# Minibinder against an OsmC family peroxiredoxin from Flaviflexus

Target, OsmC family peroxiredoxin (Flaviflexus): MKAVRTGVREWIATNDRGAVVKIGDAEAPEVFSPGELLQLAAATCAGLSIDHRLTYALGEDIHVTLEVEPERVAGENRYSAIDTVFSLDLSSLSGEELERLLEKVHEAIERSCTVKRTLDATAESRHRLVDRPLGQRSAE

Starting minibinder, the first template: NLSPAEQRRLRRRVIRKLVIANRSSPTAEEFRRRAARIRRRYGGYPGMRSLMRFVYRILIQRFKNQ

Here is the predicted structure of the unmutated complex.
Amino acid sequence: MKAVRTGVREWIATNDRGAVVKIGDAEAPEVFSPGELLQLAAATCAGLSIDHRLTYALGEDIHVTLEVEPERVAGENRYSAIDTVFSLDLSSLSGEELERLLEKVHEAIERSCTVKRTLDATAESRHRLVDRPLGQRSAE
Amino acid sequence: NLSPAEQRRLRRRVIRKLVIANRSSPTAEEFRRRAARIRRRYGGYPGMRSLMRFVYRILIQRFKNQ
């Protein structure tokens, strides 16, 4: 995975499978901020971890949305929590089916969500600069 | 400290209580009150506040589709 600087405070990230993400300031149009990507990573990692349980219980056509609610530490540039809220129609499930689904989705997130496990533990972020002079025909 | 088996049983009990409270409540306000009682009783056990928040936020959505 790579990101290339495309302008002042602007990046385009790509992977080797053809995905593209535009990254910039939190209020800039048509980009995600790094903080929004962290929030989406937490939320959608949970969503992916439970997808099989949701489709098994409710069908592959189930409509599900999520919303992300960050909590910040006042006076510090960091999150204290990232809450994900899933919204879906559970009315077709019996009480027992619903109980089982809720238990299984909770277990799946706790065990299989890499982003949640990383955020709940102390992971170190490291950075270095490496001097790599560009050739005569440099690209942006 | 609870054993892993005791923790599983407690989680299942709390989930069941929340589902029953949700299905028996005619309004979000009534469900909120019942869920708060469950939280007061079980919130001191390790991991229960996180579990109950997760389950509550899913179950309360029932009232937003009216």

Both the complex structures and the verdicts on binding here are computed, not measured.

## Target helix around Glu103 and strand edge at Asp83

The first design carries two edits, phenylalanine in place of Arg12 and alanine in place of Leu59. In the template, Arg12 on binder helix 1 lies against the target's Glu103 and forms a salt bridge with it, while Leu59 on binder helix 3 packs against the target's Leu102. Predicted binding is much weaker, and neither edit is carried forward. The model gives no trustworthy placement for the new side chains. A likely reason is that phenylalanine cannot pair with the acid and alanine leaves less greasy surface for Leu102, though the two losses cannot be separated.

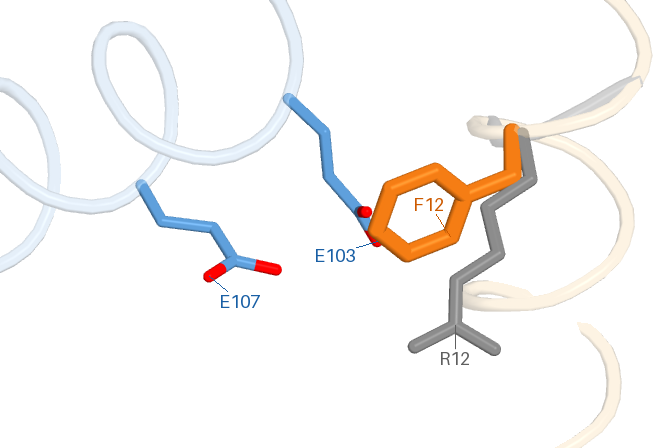
Phenylalanine in place of the binder's Arg12, laid onto the earlier design's pose, with the old side chain gray, the new one orange and the target's Glu103 and Glu107 blue. The close-ups each come from a single predicted structure, whose polar contacts are dashed; the text counts only contacts that most of the models share.

The next design puts threonine in place of Leu51 and asparagine in place of Arg53, both on binder helix 3. Leu51 packs on the target's His106, and Arg53 only grazes the target's Asp83. This pair makes predicted binding weaker, so the template stands. Where the new residues sit is not reliably modelled. Threonine is smaller and more polar than leucine, which probably suits the contact with His106 less well.

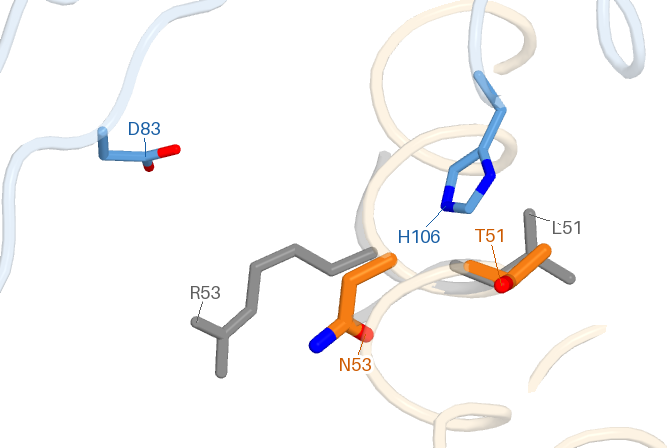
Threonine in place of the binder's Leu51 and asparagine in place of Arg53, with the target's Asp83 and His106.

Tyrosine in place of Arg12 comes together with lysine in place of Arg57. Arg12 has its salt bridge to Glu103; Arg57, on helix 3, forms salt bridges with the target's Glu69 and Asp83 and rests on Val85. The outcome is weaker predicted binding, and both arginines stay. No dependable contacts can be read for either newcomer. Lysine keeps the positive charge at position 57, so the clearer loss is at position 12, where tyrosine has no charge to offer Glu103.

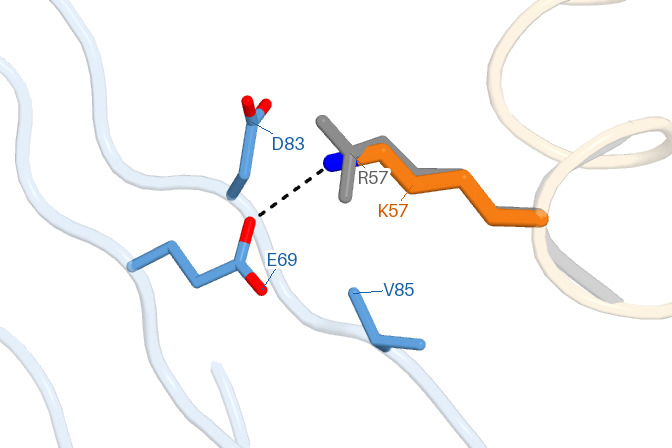
Lysine in place of the binder's Arg57, with the target's Glu69, Asp83 and Val85.

## Target loop at Leu93 and the surface around His106

Here isoleucine takes the place of Arg23 and proline the place of Ile58. Arg23, on helix 1, hydrogen-bonds through its side chain to the backbone of the target's Leu93, and Ile58, on helix 3, packs on Leu102. Predicted binding becomes much weaker, and the template is kept. The model is unsure how this design docks. Proline disrupts the hydrogen bonding within a helix, and isoleucine cannot make Arg23's side-chain hydrogen bond; either could contribute.

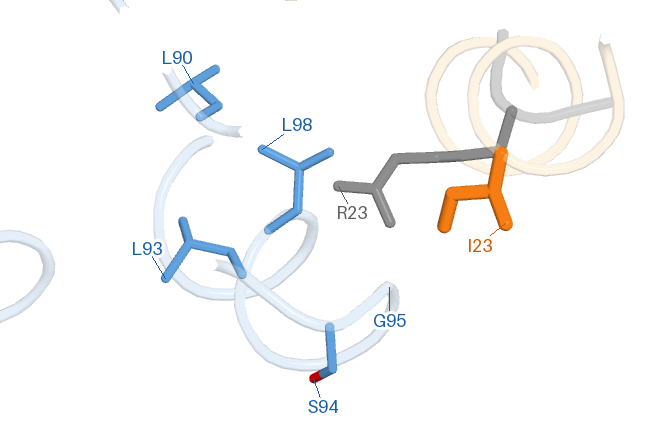
Isoleucine in place of the binder's Arg23, with the target's Leu90, Leu93, Ser94, Gly95 and Leu98.

Three edits follow in one design: methionine in place of Arg23, histidine in place of Phe54 and lysine in place of Arg57. Arg23 holds the Leu93 backbone, Phe54 packs on the target's Val105, His106 and Ile109, and Arg57 pairs with Glu69 and Asp83. Much weaker predicted binding results, and none of the three is kept. Their contacts remain unresolved. Histidine is more polar than phenylalanine, a probable poor match for Val105 and Ile109, but the other edits may matter as much.

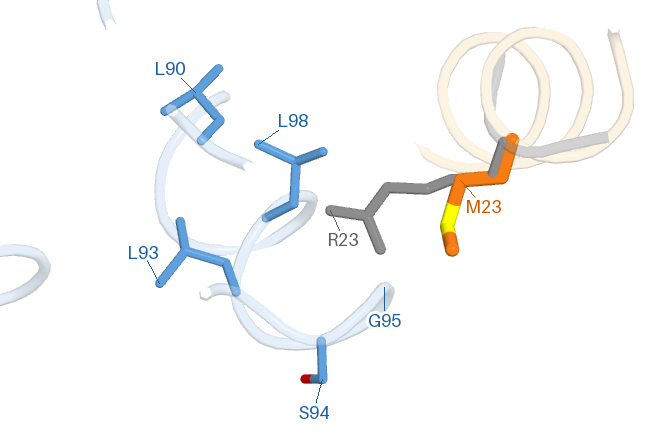
Methionine in place of the binder's Arg23, laid onto the earlier design's pose, with the target's Leu90, Leu93, Ser94, Gly95 and Leu98.

Methionine in place of Arg23 is also paired with glycine in place of Phe54. The old residues are the same hydrogen-bonding arginine and the same phenylalanine beside Val105, His106 and Ile109. Again predicted binding is much weaker and the template is unchanged. The modelled pose is too uncertain to show new contacts. Glycine has no side chain to cover the greasy patch, and methionine cannot replace the arginine's hydrogen bond, so both edits plausibly cost something.

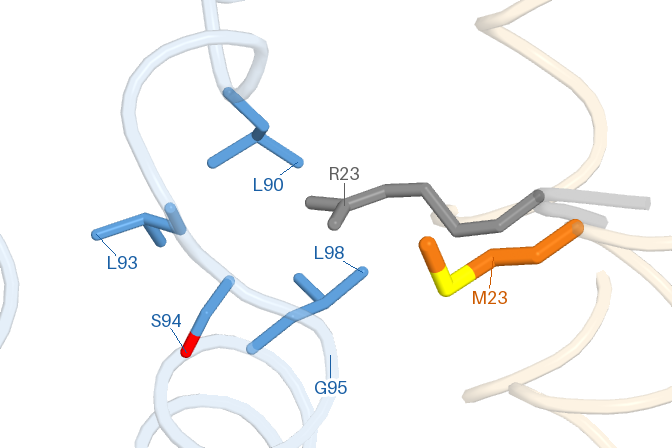
Methionine in place of the binder's Arg23, in the design that also has glycine at position 54, with the target's Leu90, Leu93, Ser94, Gly95 and Leu98.

## Binder helix 1 along Leu98, Glu99 and Leu102

This design has isoleucine in place of Val19, proline in place of Ala28 and arginine in place of Gly43. Val19, on helix 1, packs on the target's Leu98 and Glu99; Ala28, on helix 2, and Gly43, in a loop, have no steady contact with the target. Predicted binding is weaker, and the three original residues remain. No firm placement emerges for the new ones. The contacts do not explain this result: isoleucine is only slightly larger than valine, and the other two positions lie away from the interface.

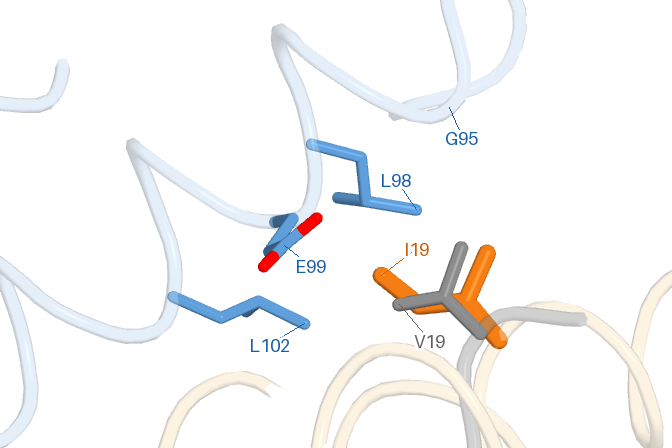
Isoleucine in place of the binder's Val19, with the target's Gly95, Leu98, Glu99 and Leu102.

Next come phenylalanine in place of Ile15 and arginine in place of Leu51. Ile15 packs on the target's Glu99, Leu102 and Glu103, and Leu51 packs on His106. With these edits, predicted binding is weaker, and the template holds. The new contacts cannot be read with confidence. Phenylalanine is bulkier than isoleucine, and arginine puts a charge where leucine made a greasy contact; one or both may be to blame.

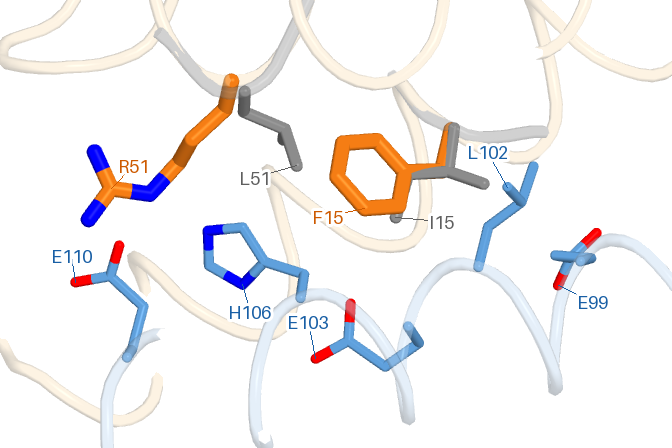
Phenylalanine in place of the binder's Ile15 and arginine in place of Leu51, with the target's Glu99, Leu102, Glu103, His106 and Glu110.

Alanine in place of Arg23 and isoleucine in place of Arg57 make up the following design. The first arginine hydrogen-bonds to the Leu93 backbone; the second pairs with Glu69 and Asp83 and packs on Val85. The model predicts weaker binding, and neither edit enters the template. It does not settle how the altered side chains lie. Neither replacement side chain can hydrogen-bond or carry charge, which likely leaves polar parts of the target without partners.

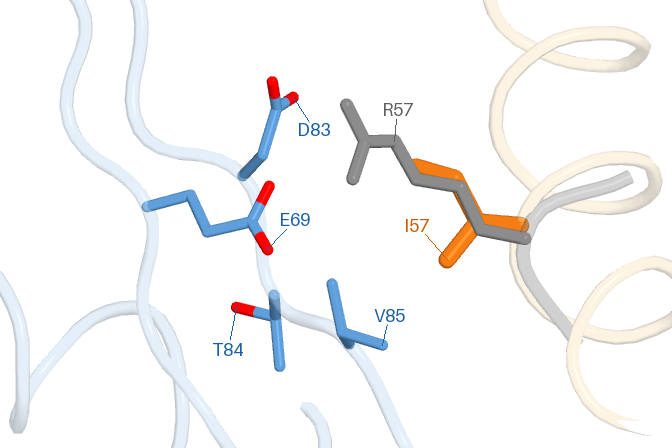
Isoleucine in place of the binder's Arg57, with the target's Glu69, Asp83, Thr84 and Val85.

Three more edits are combined: valine in place of Ile15, alanine in place of Val19 and tyrosine in place of Phe54. Ile15 and Val19 together cover Leu98, Glu99, Leu102 and Glu103, and Phe54 covers Val105, His106 and Ile109. Predicted binding falls to much weaker, and all three are dropped. There is no reliable view of the new contacts. Both helix 1 edits shrink a greasy side chain, which probably thins the packing, while tyrosine adds a polar hydroxyl.

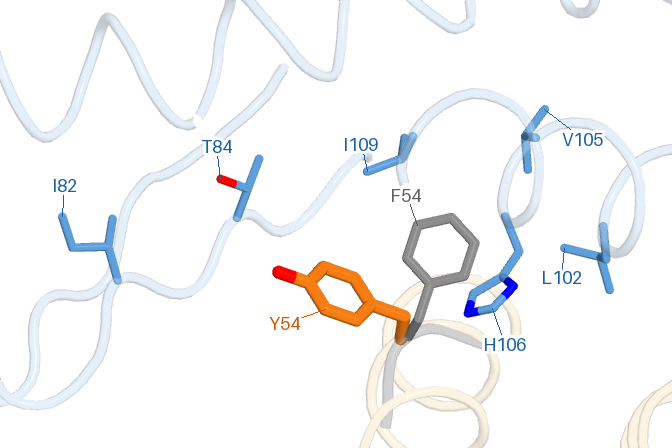
Tyrosine in place of the binder's Phe54, laid onto the earlier design's pose, with the target's Ile82, Thr84, Leu102, Val105, His106 and Ile109.

## Binder helix 3 along the strand from Asp83 to Ser87

Asparagine in place of Arg57 is joined by serine in place of Gln61. Arg57 forms the salt bridges with Glu69 and Asp83 and packs on Val85; Gln61 hydrogen-bonds to the target's Ser87 and packs on it. Predicted binding is stronger, and both edits become part of the template. Asn57 hydrogen-bonds through its side chain to the backbone of Thr84, its own backbone hydrogen-bonds with that of Phe86, and it packs on Thr84 and Val85. Ser61 packs on Ser87 and hydrogen-bonds to the backbone of Leu88, while the binder's Ile58 gains contact with Phe86. Two small polar residues seem to suit the exposed strand backbone, though their shares are not separated.

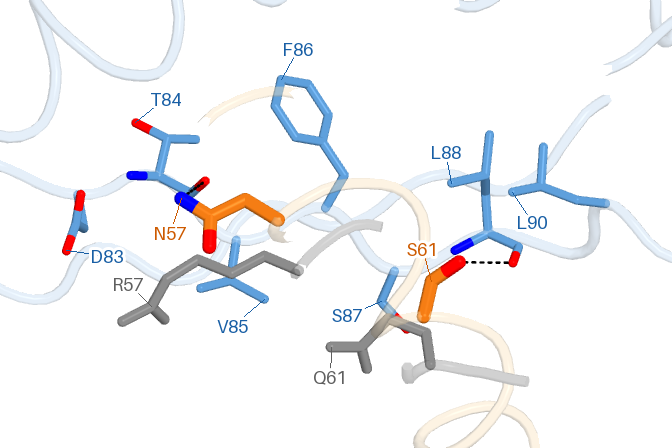
Asparagine in place of the binder's Arg57 and serine in place of Gln61, with the target's Asp83, Thr84, Val85, Phe86, Ser87, Leu88 and Leu90.

From that template, one design takes histidine in place of Phe54, glutamine in place of Asn57 and lysine in place of Leu59. Phe54 packs on Val105, His106 and Ile109; Asn57 has its hydrogen bonds to the strand; Leu59 packs on Leu98 and Leu102. Predicted binding is much weaker, and the template keeps its residues. The modelled interface is too uncertain for contacts to be assigned. Lysine places a charge against two leucines, a probable cost, and glutamine, although polar like asparagine, is longer.

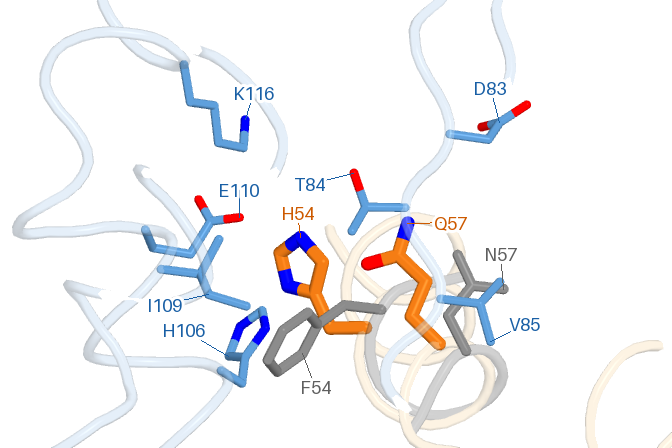
Histidine in place of the binder's Phe54 and glutamine in place of Asn57, with the target's Asp83, Thr84, Val85, His106, Ile109, Glu110 and Lys116.

Another design has lysine in place of Arg23 and glycine in place of Leu51. Arg23 now hydrogen-bonds to the backbones of both Leu90 and Leu93, and Leu51 still packs on His106. Much weaker binding is predicted, with no change to the template. The new arrangement is not confidently modelled. Glycine removes the side chain that met His106, a likely loss; lysine keeps the charge, so its part is harder to judge.

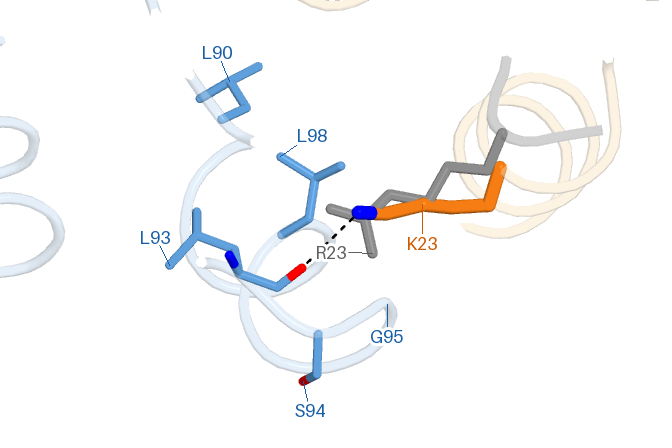
Lysine in place of the binder's Arg23, with the target's Leu90, Leu93, Ser94, Gly95 and Leu98.

Tyrosine in place of Phe54 is then combined with arginine in place of Ile58. Phe54 sits against Val105, His106 and Ile109, and Ile58 against Phe86 and Leu102. The result is much weaker predicted binding, and both original residues stay. Contacts for the pair are left undetermined. Arginine brings a charge to a spot lined by Phe86 and Leu102, which probably favors a greasy residue.

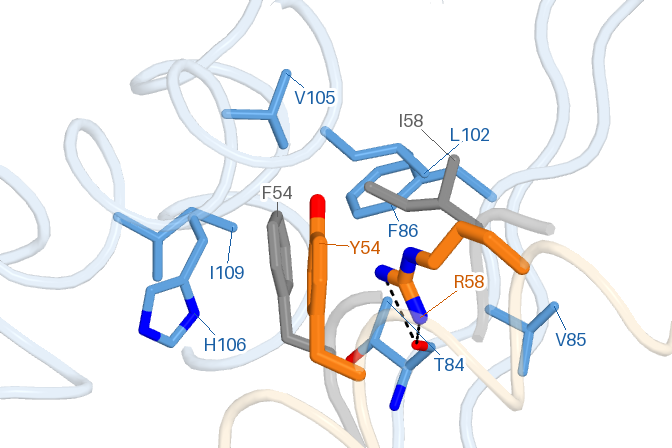
Tyrosine in place of the binder's Phe54 and arginine in place of Ile58, with the target's Thr84, Val85, Phe86, Leu102, Val105, His106 and Ile109.

Methionine in place of Arg11 and tyrosine in place of Arg53 are the next two edits. Arg11, on helix 1, makes only slight contact with His106, whereas Arg53 in this template forms a salt bridge with Asp83. Predicted binding is weaker, so neither is adopted. Here the contacts are readable: Met11 packs on Glu103, Tyr53 packs on Asp83 and hydrogen-bonds to it, and Asn57 loses its hydrogen bond to the Thr84 backbone. The uncharged tyrosine probably makes up only part of the lost salt bridge.

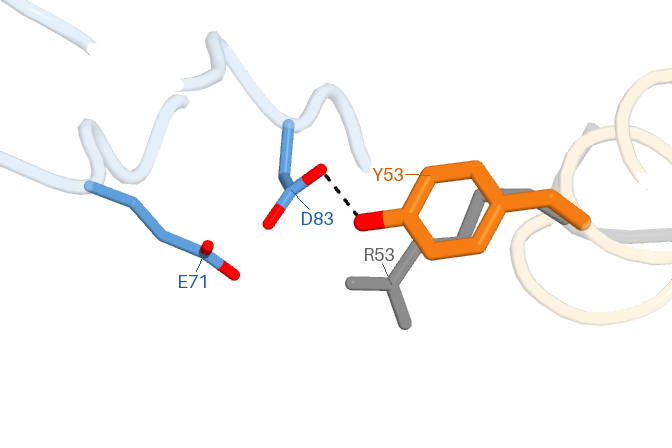
Tyrosine in place of the binder's Arg53, with the target's Glu71 and Asp83.

## The surface around His106 and the end at Lys116

Leucine in place of Phe54 appears alongside leucine in place of Val55. Phe54 packs on Val105, His106 and Ile109, and its neighbor Val55 has only marginal contact with Leu102. Predicted binding is stronger, and both leucines join the template. Leu54 keeps His106 and Ile109 but gives up Val105, while Leu55 now packs on Leu102. The larger side chain at position 55 plausibly helps, but the edits are not tested apart.

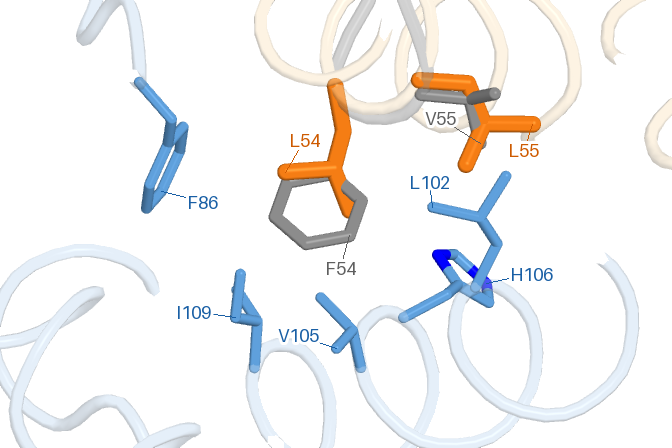
Leucine in place of the binder's Phe54 and of Val55, with the target's Phe86, Leu102, Val105, His106 and Ile109.

The following design places phenylalanine at Gln7, leucine at Arg13 and aspartate at Ser50, each in place of the residue named. Gln7 and Arg13, on helix 1, have no steady target contact, and Ser50, on helix 3, just brushes Glu110 and Lys116. Predicted binding is stronger, and the template takes up all three. Phe7 packs on His106, and Asp50 forms a salt bridge with Lys116, though it also lies near the like-charged Asp120. Leu13 still touches nothing steadily. Elsewhere, Arg11 gains a salt bridge with Glu103 and a hydrogen bond to His106, as Arg12 loses its packing on Glu103. The added aromatic and charge contacts are the likely source of the gain, in unknown proportions.

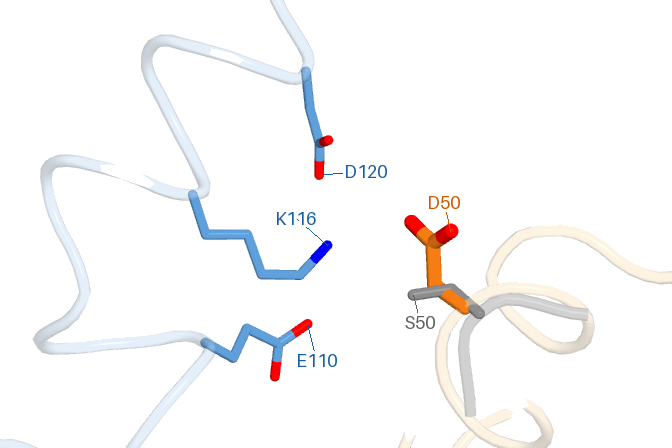
Aspartate in place of the binder's Ser50, with the target's Glu110, Lys116 and Asp120.

Histidine in place of Leu51 and phenylalanine in place of Asn57 form one further design. Leu51 packs on His106; Asn57 hydrogen-bonds to the strand at Thr84 and Phe86 and packs on Thr84 and Val85. Predicted binding is much weaker, and the template stays as it is. The new side chains have no dependable modelled position. Phenylalanine cannot supply asparagine's side-chain hydrogen bond, a probable part of the loss.

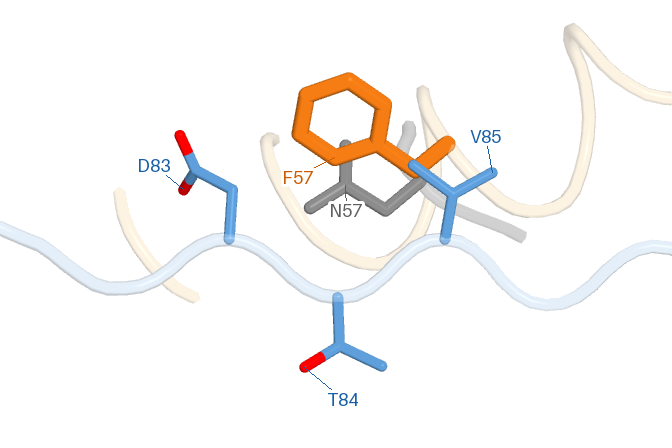
Phenylalanine in place of the binder's Asn57, with the target's Asp83, Thr84 and Val85.

## The final design

The best design overall is the template with Phe7, Leu13, Asp50, Leu54, Leu55, Asn57 and Ser61. Its predicted binding is much stronger than the starting design's.

Final minibinder: NLSPAEFRRLRRLVIRKLVIANRSSPTAEEFRRRAARIRRRYGGYPGMRDLMRLLYNILISRFKNQ

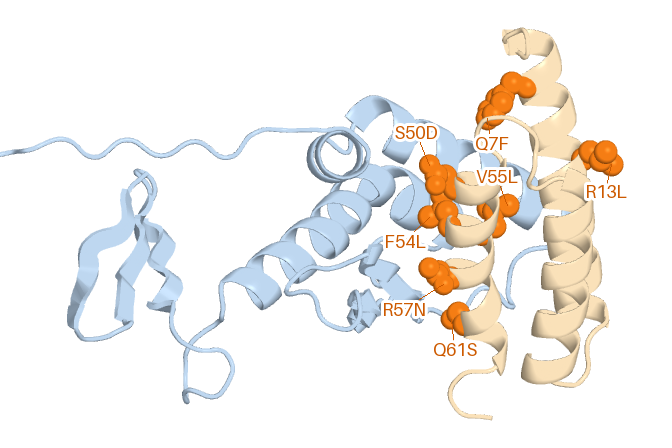
The whole final complex, with the target pale blue, the binder pale orange and the side chains that differ from the start shown as orange spheres.

## What this target wants from a binder

The predictions favor a greasy core facing the target's Leu98, Leu102, His106 and Ile109. Ile15, Val19, Leu51, Leu54, Leu55, Ile58 and Leu59 supply it in the final design. Polar, charged or much smaller replacements in this core go with weaker predicted binding, but so do the modest changes at Ile15 and Val19, so size appears to matter too. Most of these edits were tested in company, and none has a proven effect of its own.

Around that core, the predictions favor positive charge facing the target's acids: Arg16 toward Glu99, Arg11 toward Glu103 and Glu107, and Arg53 toward Asp83. At the other end, a negative residue at position 50 can pair with Lys116, with Asp120 close by as a possible drawback. Arg23 is best left alone on present evidence, since isoleucine, methionine, alanine and lysine all appear in weaker designs, always beside other edits.

Along the strand, short polar side chains at positions 57 and 61 look preferable. Asparagine at 57 is part of a stronger design, while lysine, isoleucine, glutamine and phenylalanine there appear only in weaker ones. What to avoid, then, is charge against the leucines, proline within helix 3, and greasy residues where the strand backbone offers hydrogen bonds.